User: A lone tryptophan sits among the helical residues of this site on a Planctomycetota HicB family antitoxin, from a type II toxin-antitoxin system. What would suit a nanobody directed there?

Target sequence: MSHYHINIFWSEEDGAFVADAPDLESCSALGSTPEGALRELKRAMRAWMAAAKRAKRPVPPARYRPAIYQAG

Starting nanobody: DVQLVESGGGLVQAGGSLRVSCAASGRTFSINAMGWFRQAPGKEREFVAAIRWSDGSTYYADSVKGRFTISRDSAKNTVYLQMNSLKPEDTAVYYCAAARTFVYIGGQAYFLDPYWGQGTQVTVSS

The predicted pose of the binder on its target:
């Protein structure tokens, strides 16, 4: 698996932790803990890759850059 | 485990409207995908509409865009499908689906290890 950026944060609206991979469209998951959300996201990422292969779609590169690394 | 109960199906004239609902119960905490699939006799089950629970984003099959609207009531763990401008080709059993997540690629939604409802019949007369 490429080194995709992963966000994990608490969602007040959902009352749960959200994990999301911004380089992979529509790829996010919920969990009761940050670790659980990450586990579910990893499952979603594997399913994403399998679906992309089945649809003969290219896998996006890992290019998300968090703000601490962005040049001004 | 997750239980899904659909309601609201029926018979309607072409051009008419119908609203179906699906209530989820049980271990719903990690459900981030809910939506609708349909199956006409002799055909494969096909994607209709989905909603991502974490951000409320909605996704549709091309054949229903502009006519169908999926929505949610998160307090009730319930999803709705408002079907307008119905056509005879919309006749099918409509199945509610729920999953921990789904992937949307190429106009299709793929639910990971989905739970299914028993289905509700929608019949559109010409």
């Amino acid at each position: 698996m490429s080194h995709y950026h992963i966000n994990i944060f608490w969602s007040e609206e959902d009352g749960a932790f959200v994990a999301d991979a911004p380089d992979l469209e529509s790829c996010s998951a919920l969990g009761s803990t940050p670790e659980g959300a990450l586990r579910e996201l990893k499952r979603a990422m594997r399913a994403w890759m399998a679906a992309a292969k089945r649809a003969k779609r290219p896998v996006p590169p890992a290019r998300y850059r968090p703000a601490i690394y962005q040049a001004g | 485990d997750v239980q899904l109960v659909e309601s609201g199906g029926g018979l309607v004239q072409a051009g008419g409207s119908l609203r179906v609902s699906c209530a989820a119960s049980g271990r719903t905490f990690s459900i981030n995908a809910m939506g609708w699939f349909r199956q006409a006799p002799g055909k494969e089950r096909e994607f209709v509409a989905a909603i991502r629970w974490s951000d409320g984003s909605t996704y549709y099959a091309d054949s229903v865009k502009g006519r169908f609207t999926i929505s949610r009531d998160s307090a009730k763990n319930t999803v709705y499908l408002q079907m307008n401008s119905l056509k005879p080709e919309d006749t099918a059993v409509y199945y509610c689906a729920a999953a921990r997540t789904f992937v949307y690629i190429g106009g299709q939604a793929y639910f990971l290890d989905p739970y299914w409802g028993q289905g509700t019949q929608v019949t559109v007369s010409s």

Model: Every structure and binding effect here is a computational prediction, with no experimental measurement behind it. The starting nanobody, our first lead, cannot be placed reliably on the target. Numbering is sequential along each chain, and substitutions are always in the binder.

User: Assume Arg52Leu and Asp113Leu are introduced. Is binding predicted to drop?

Model: Yes, it is predicted to drop, so neither is kept. Charges in CDR2 and CDR3 give way to hydrophobic side chains, but neither design has a dependable pose, so contacts cannot explain the decline.

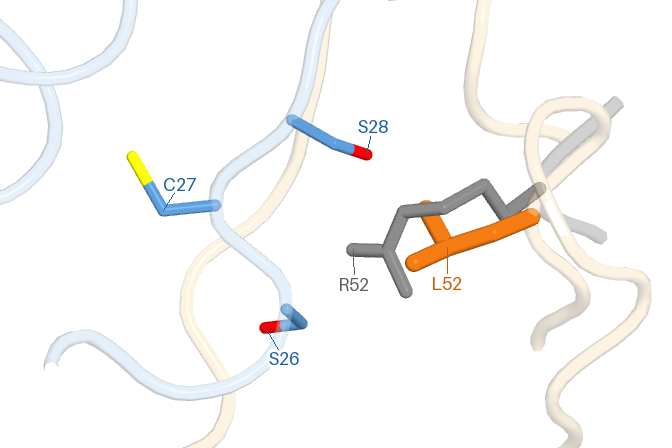
Arg52Leu near target Ser26, Cys27 and Ser28, with the old side chain gray, the new one orange and target residues blue. Only one of the repeated predictions is pictured each time, with dashes for its possible hydrogen bonds; the discussion ignores those that don't recur across predictions.

User: If the Ser54Tyr variant is made, does it lose grip?

Model: No, its predicted grip tightens, and it becomes the current lead. A credible pose emerges, with this CDR2 tyrosine against target Val18 and Ser28. The ring plausibly covers strand surface that serine is too small to reach.

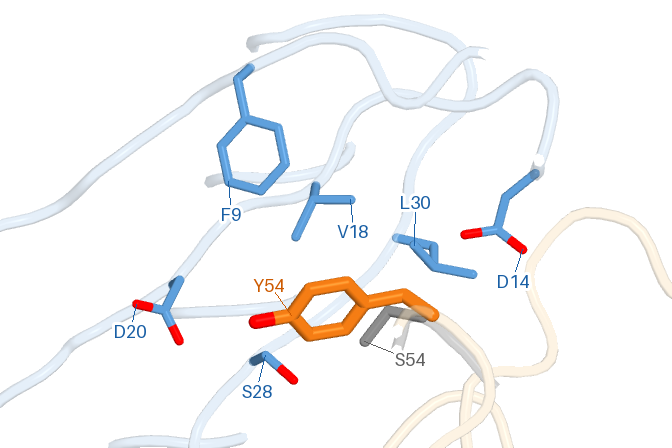
Ser54Tyr with target Phe9, Val18 and Ser28.

User: How does Gly106Phe stack up against the current lead?

Model: Roughly level in predicted binding, so it is not adopted. The CDR3 glycine only grazes target Arg57, whereas phenylalanine lies against Ala52, Ala55 and Arg57. However, binder Val103 and Ile105 leave target Ala47 and Ala51, which may cancel the gain.

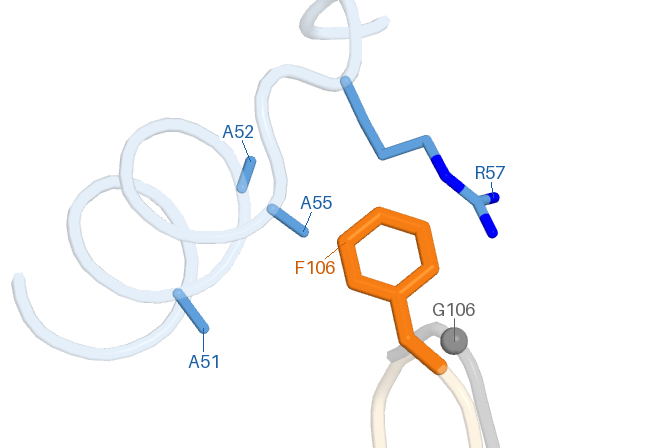
Gly106Phe with target Ala52, Ala55 and Arg57.

User: Predict the direction in which Arg100Lys with Phe102Trp shifts affinity.

Model: Upward; predicted affinity rises greatly, and both join the lead. In CDR3, Arg100 pairs with target Glu40 but sits near the like charge of Arg43. Lysine instead rests on target Leu30 and bonds to it backbone to backbone. Trp102 keeps phenylalanine's contact with target Ser26 and adds hydrogen bonds to Ser28, one between backbones.

Binder Arg52 also gains bonds to target Asp20 and Ser26, and binder Trp53 meets Glu13. Better pairing along the target strand may be the reason, though neither substitution can be credited alone.

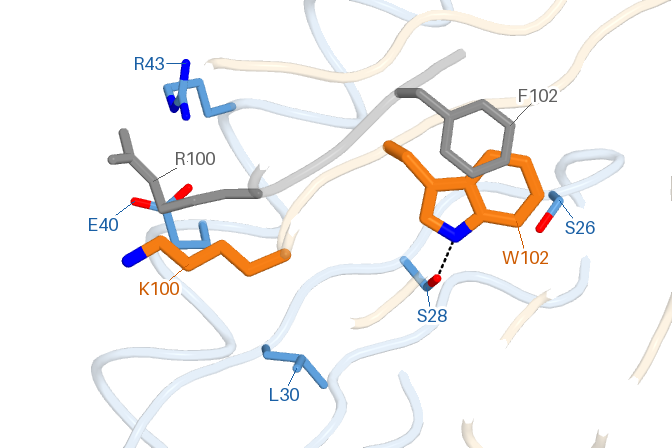
Arg100Lys and Phe102Trp with target Ser26, Ser28, Leu30, Glu40 and Arg43.

User: What do Ser30Leu and Asp113Trp do to affinity?

Model: They sharply reduce predicted affinity and are discarded. Binder Ser30, in CDR1, hardly reaches the target, while Asp113 forms a salt bridge with target Arg43. The variant has no reliable pose. Losing that charge pair is a plausible cause, but the leucine may contribute.

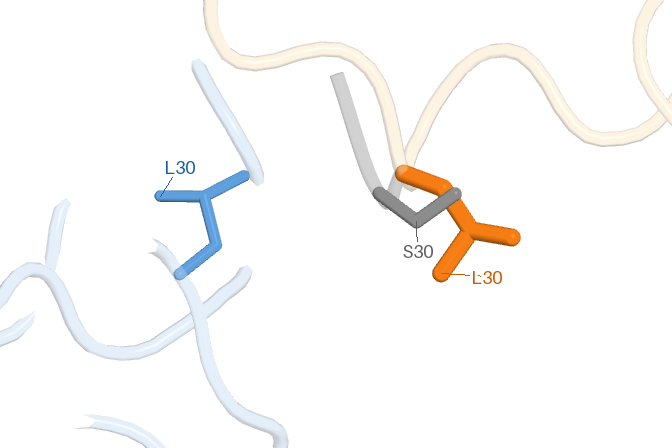
Binder Ser30Leu near target Leu30, with the variant laid onto the earlier design's pose.

User: Explain whether Tyr54Ile with Tyr104Arg gains or loses affinity.

Model: It loses much of its predicted affinity, so the lead stands. Binder Tyr54 covers target Phe9 and Val18. Tyr104, in CDR3, lies on target Glu25 and Ser26, its backbone bonding to Ser26 and to the site's tryptophan, Trp48. Without both rings the pose becomes uncertain, suggesting that at least one supplies important packing.

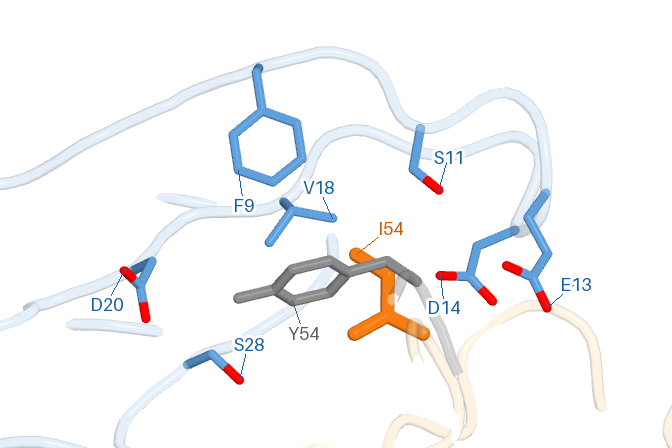
Tyr54Ile with target Phe9, Val18 and Asp20.

User: Assume Gly106Phe goes into the current lead, with its Lys100 and Trp102. Is binding predicted to drop?

Model: Yes, it is predicted to drop steeply, so glycine stays. Phenylalanine again reaches target Ala52, Ala55 and Arg57, but now replaces a glycine whose backbone bonds to Glu25. Binder Arg52 and Trp53 also lose their contacts with target Asp20, Ser26 and Glu13. A new salt bridge from Lys100 to target Glu40 apparently cannot compensate.

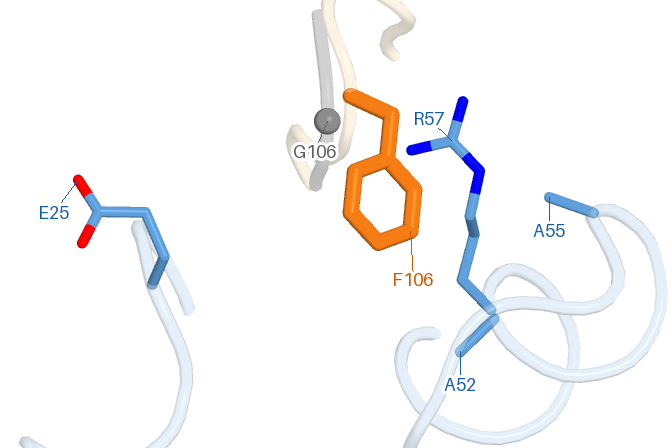
Gly106Phe with target Glu25, Ala52, Ala55 and Arg57.

User: Would a Tyr104Asn variant lose grip?

Model: Yes, its modelled grip loosens greatly, and tyrosine is retained. Asparagine keeps the backbone bond to target Ser26 but loses the packing on Glu25 and Ser26 and the bond to Trp48. Binder Arg52 and Gly106 lose hydrogen bonds too. This single substitution suggests that the ring matters beyond backbone pairing.

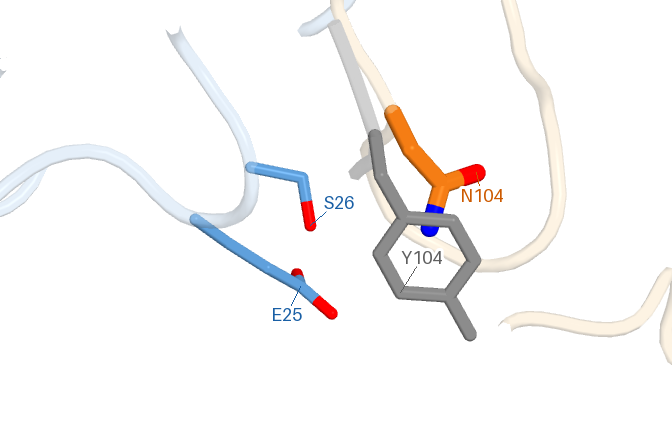
Tyr104Asn with target Glu25 and Ser26.

User: How does Phe29Tyr with Trp102Asn compare with the current lead?

Model: Far behind it in predicted binding, so neither is kept. Binder Phe29 only skims the target from CDR1, whereas Trp102 engages target Ser26 and Ser28. The variant cannot be placed with confidence. Removing the large ring from the strand seems the likelier cause, though it is not isolated.

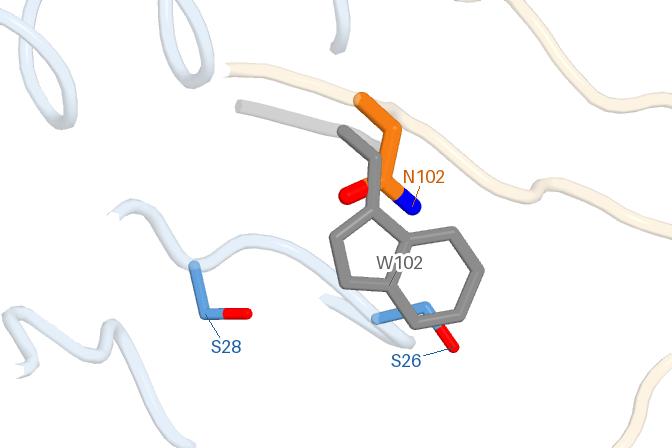
Trp102Asn with target Ser26 and Ser28.

User: Which way do Phe29Pro and Tyr59Gln shift affinity?

Model: Downward; predicted affinity falls a long way, and the lead is unchanged. Binder position 29 remains peripheral, while glutamine in CDR2 gives up most of tyrosine's contact with target Ser26. Binder Arg52 and Trp53 lose contacts as well, despite added CDR3 packing. Either the missing ring or a proline-constrained CDR1 could be responsible.

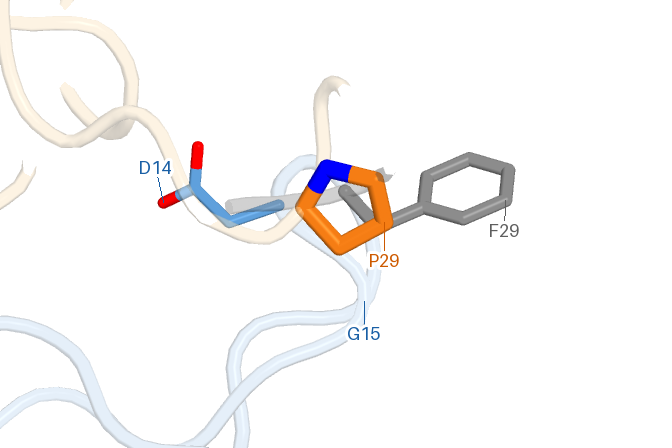
Phe29Pro with target Asp14 and Gly15.

User: What does Leu112Phe do to affinity?

Model: It greatly reduces computed affinity and is set aside. The CDR3 leucine rests against target Arg43 and Ala47, and with phenylalanine no trustworthy pose remains. This version of the loop may accommodate the ring poorly, but the contacts do not show why.

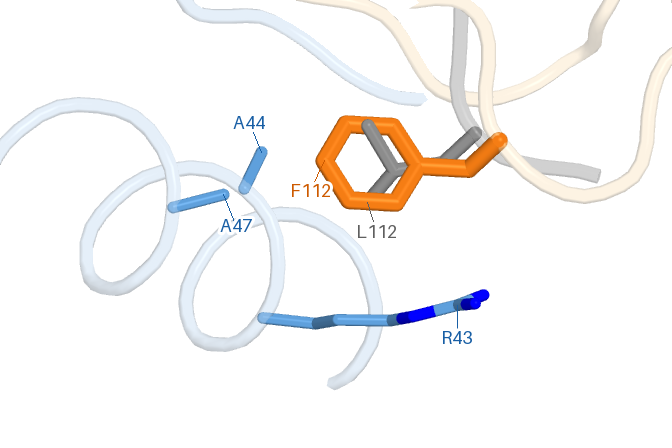
Leu112Phe with target Arg43, Ala44 and Ala47.

User: Does Val103Tyr with Gly106Val gain or lose affinity?

Model: It gains predicted affinity and becomes the current lead. In CDR3, Tyr103 keeps valine's contacts with target Cys27 and Trp48, exchanging Ala44 for Ala47 and Ala51. Val106 trades glycine's bond to target Glu25 for packing on Arg57. Other contacts come and go, including a new one between binder Ile105 and target Ala51. A better fit to the alanine-rich helix may explain the pair's gain.

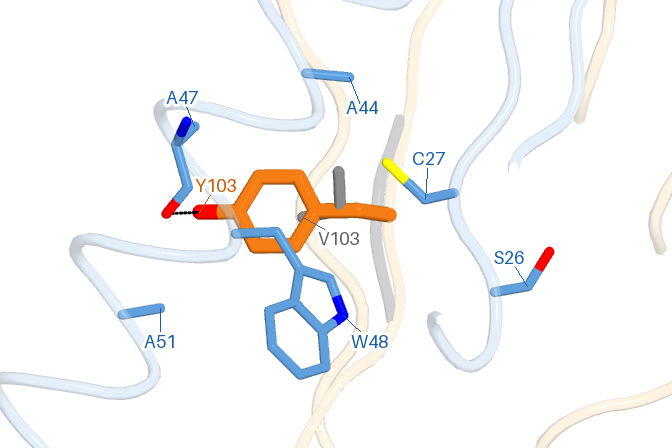
Val103Tyr with target Cys27, Ala47, Trp48 and Ala51.

User: Assume Val106Phe is introduced. Is binding predicted to drop?

Model: No, it is predicted to rise, and Phe106 joins the lead. The ring keeps valine's contact with target Arg57 and adds Ala52 and Ala55, with nothing lost elsewhere. Earlier, the same ring came at the cost of other contacts, so its value seems to depend on the surrounding loop, which now includes Tyr103.

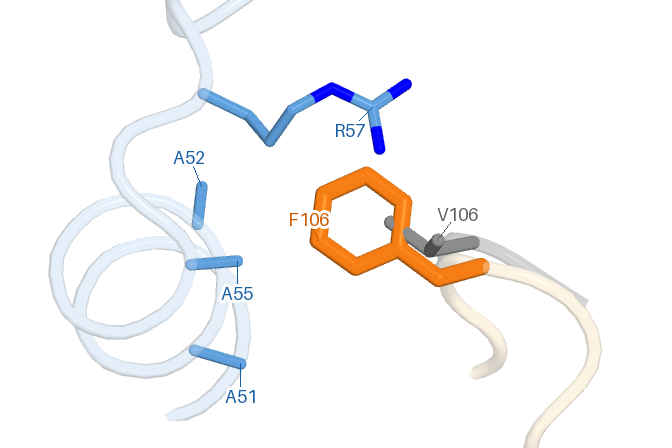
Val106Phe with target Ala52, Ala55 and Arg57.

User: Would a variant with Thr101Met and Tyr104His lose grip?

Model: Yes, its predicted grip loosens severely, and both are dropped. In CDR3, methionine keeps threonine's packing on target Ala29 and Glu40 and reaches Arg43, but forfeits the hydrogen bond to Glu40. His104 preserves the backbone bonds yet loses packing on target Glu25 and Ser26, as asparagine does. Either loss could matter.

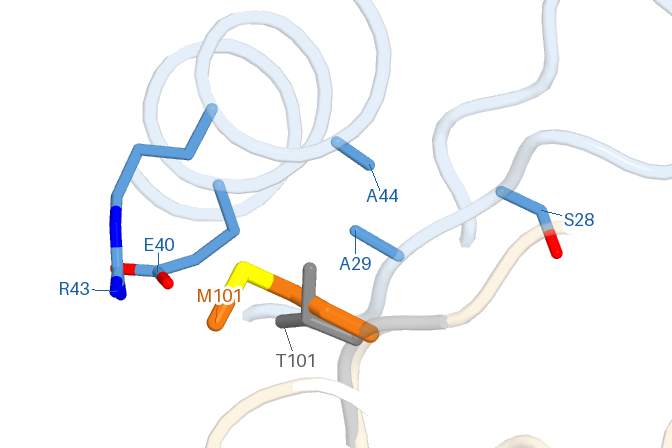
Thr101Met with target Ala29, Glu40 and Arg43.

User: How does Ser30Pro measure up against the current lead?

Model: About level in predicted binding, so serine stays. Serine just brushes target Leu30, while proline settles on Ala16. Binder Ile31 and Tyr59 gain hydrogen bonds, but Asn32 and Lys100 lose packing, which looks like an even trade.

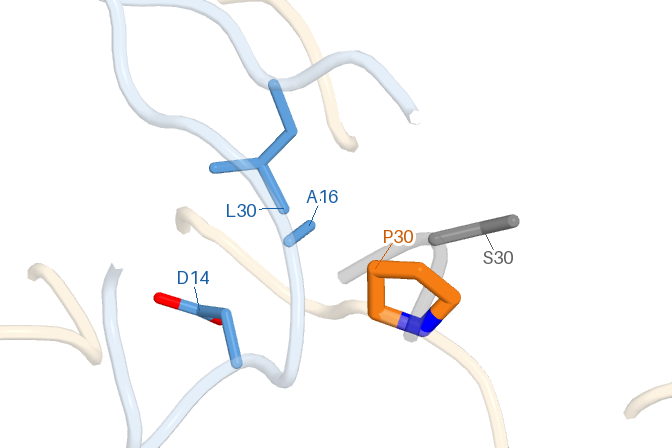
Binder Ser30Pro with target Asp14, Ala16 and Leu30.

User: Predict how Asn32Pro with Tyr104Asp shifts affinity.

Model: Downward; affinity is expected to fall sharply, and neither is carried forward. No reliable pose remains. Binder Asn32, in CDR1, bonds to target Ser28 and lies against Ala29 and Leu30, and proline lacks its hydrogen-bonding amide. Aspartate removes the Tyr104 ring and could put negative charge beside target Glu25. Both are plausible liabilities.

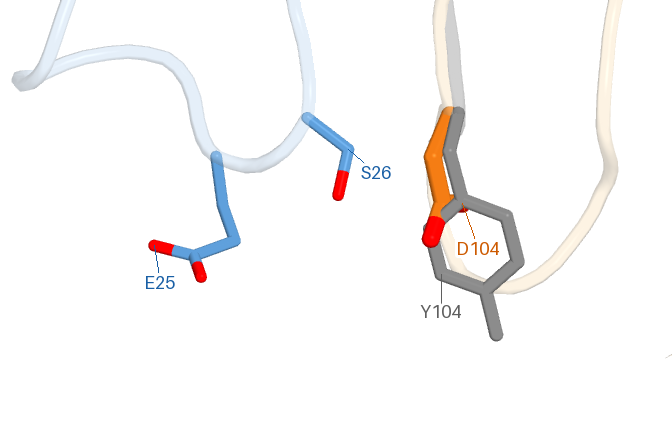
Tyr104Asp with target Glu25 and Ser26.

User: What do Ser30Gly and Leu112Phe do to affinity?

Model: They leave predicted affinity about where it is, and the lead stands. Gly30 stays at the margin, like serine. Phe112 extends leucine's contact with target Arg43 to Ala44 and Ala47, while binder Asn32, Ser74 and Lys100 lose contacts. The ring is tolerated here, perhaps because of the altered CDR3 or the accompanying glycine.

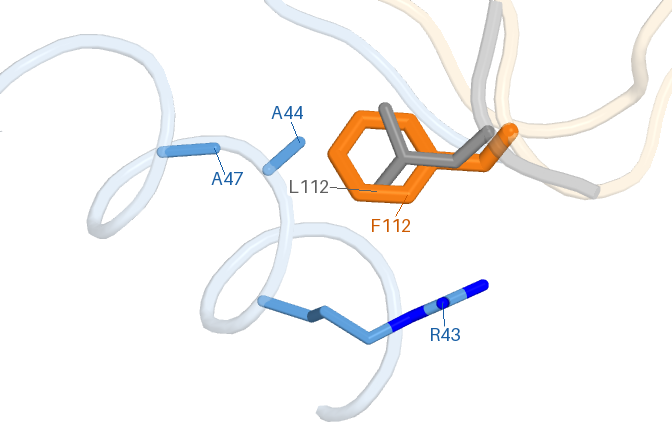
Leu112Phe beside target Arg43, Ala44 and Ala47.

User: Explain whether Ile31Pro with Thr101His gains or loses affinity.

Model: It loses heavily in predicted affinity and is not kept. Binder Ile31 has only glancing contacts, whereas Thr101 fits against target Ala29 and bonds to Glu40. The variant's placement is uncertain. Histidine may be too bulky there, or proline may distort CDR1.

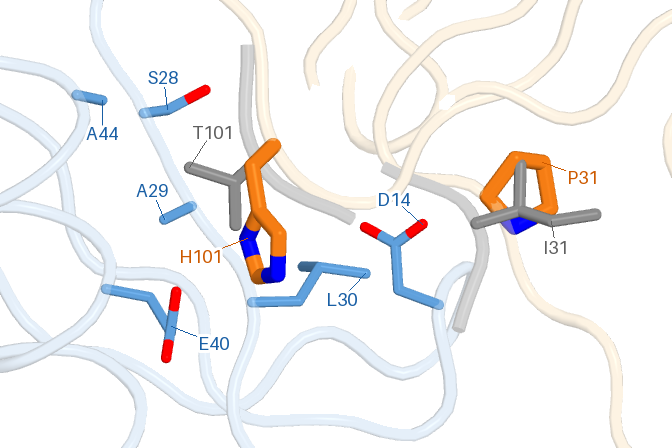
Thr101His and Ile31Pro with target Asp14, Ala29, Leu30 and Glu40.

User: Assume Tyr59Arg and Phe106Leu are introduced. Is binding predicted to drop?

Model: Yes, it is predicted to drop, so the lead stays. Arg59 replaces tyrosine's packing on target Ser26 with a hydrogen bond and adds a salt bridge to Glu25. Leu106 keeps target Arg57 but loses Ala52 and Ala55, and the backbone pairing of binder Tyr104 moves from target Ser26 to Glu25. The new charge pair apparently does not offset the reduced helix coverage and shifted pairing.

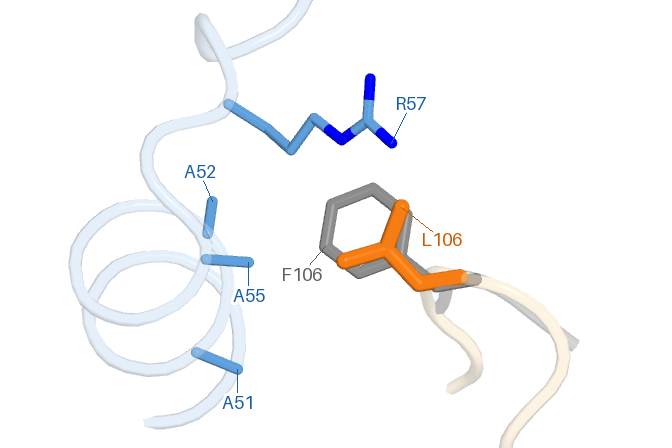
Phe106Leu with target Ala52, Ala55 and Arg57.

User: Which design comes out best overall?

Model: The one carrying Ser54Tyr, Arg100Lys, Phe102Trp, Val103Tyr and Gly106Phe, the last reached by way of valine. Its predicted binding is far better than the starting nanobody's, and its interface is modelled with confidence.

Final sequence: DVQLVESGGGLVQAGGSLRVSCAASGRTFSINAMGWFRQAPGKEREFVAAIRWYDGSTYYADSVKGRFTISRDSAKNTVYLQMNSLKPEDTAVYYCAAAKTWYYIFGQAYFLDPYWGQGTQVTVSS

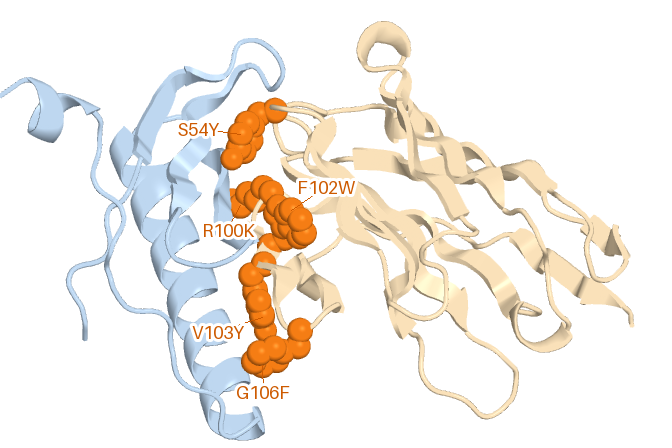
The whole final complex, with the target pale blue, the binder pale orange and side chains that differ from the start as orange spheres.

User: What does this target want from a binder?

Model: The predictions favor a CDR3 that pairs with the target's strand while covering its helix. Binder Lys100, Trp102 and Tyr104 bond backbone to backbone with target Leu30, Ser28 and Ser26, with large aromatic side chains preferred at 102 and 104. Binder Tyr103, Ile105 and Phe106 spread bulky, largely nonpolar surface over target Trp48, the nearby alanines and Arg57.

Around that core, they favor a ring at binder position 54 for target Phe9 and Val18, and they retain Tyr59 against target Ser26. Polar support comes from binder Asn32, Arg52, Thr101 and Asp113, which meet target Ser28, Ser26, Glu40 and Arg43 respectively.

They argue against replacing Tyr104 and, less directly because those substitutions come in pairs, against removing the other rings or polar partners. Changes at binder position 30 show no predicted benefit, and variants with proline at 29, 31 or 32 fare badly, though each carries a second substitution. Added bulk at 106 or 112 depends on context, and is favored only when the rest of the interface keeps its contacts.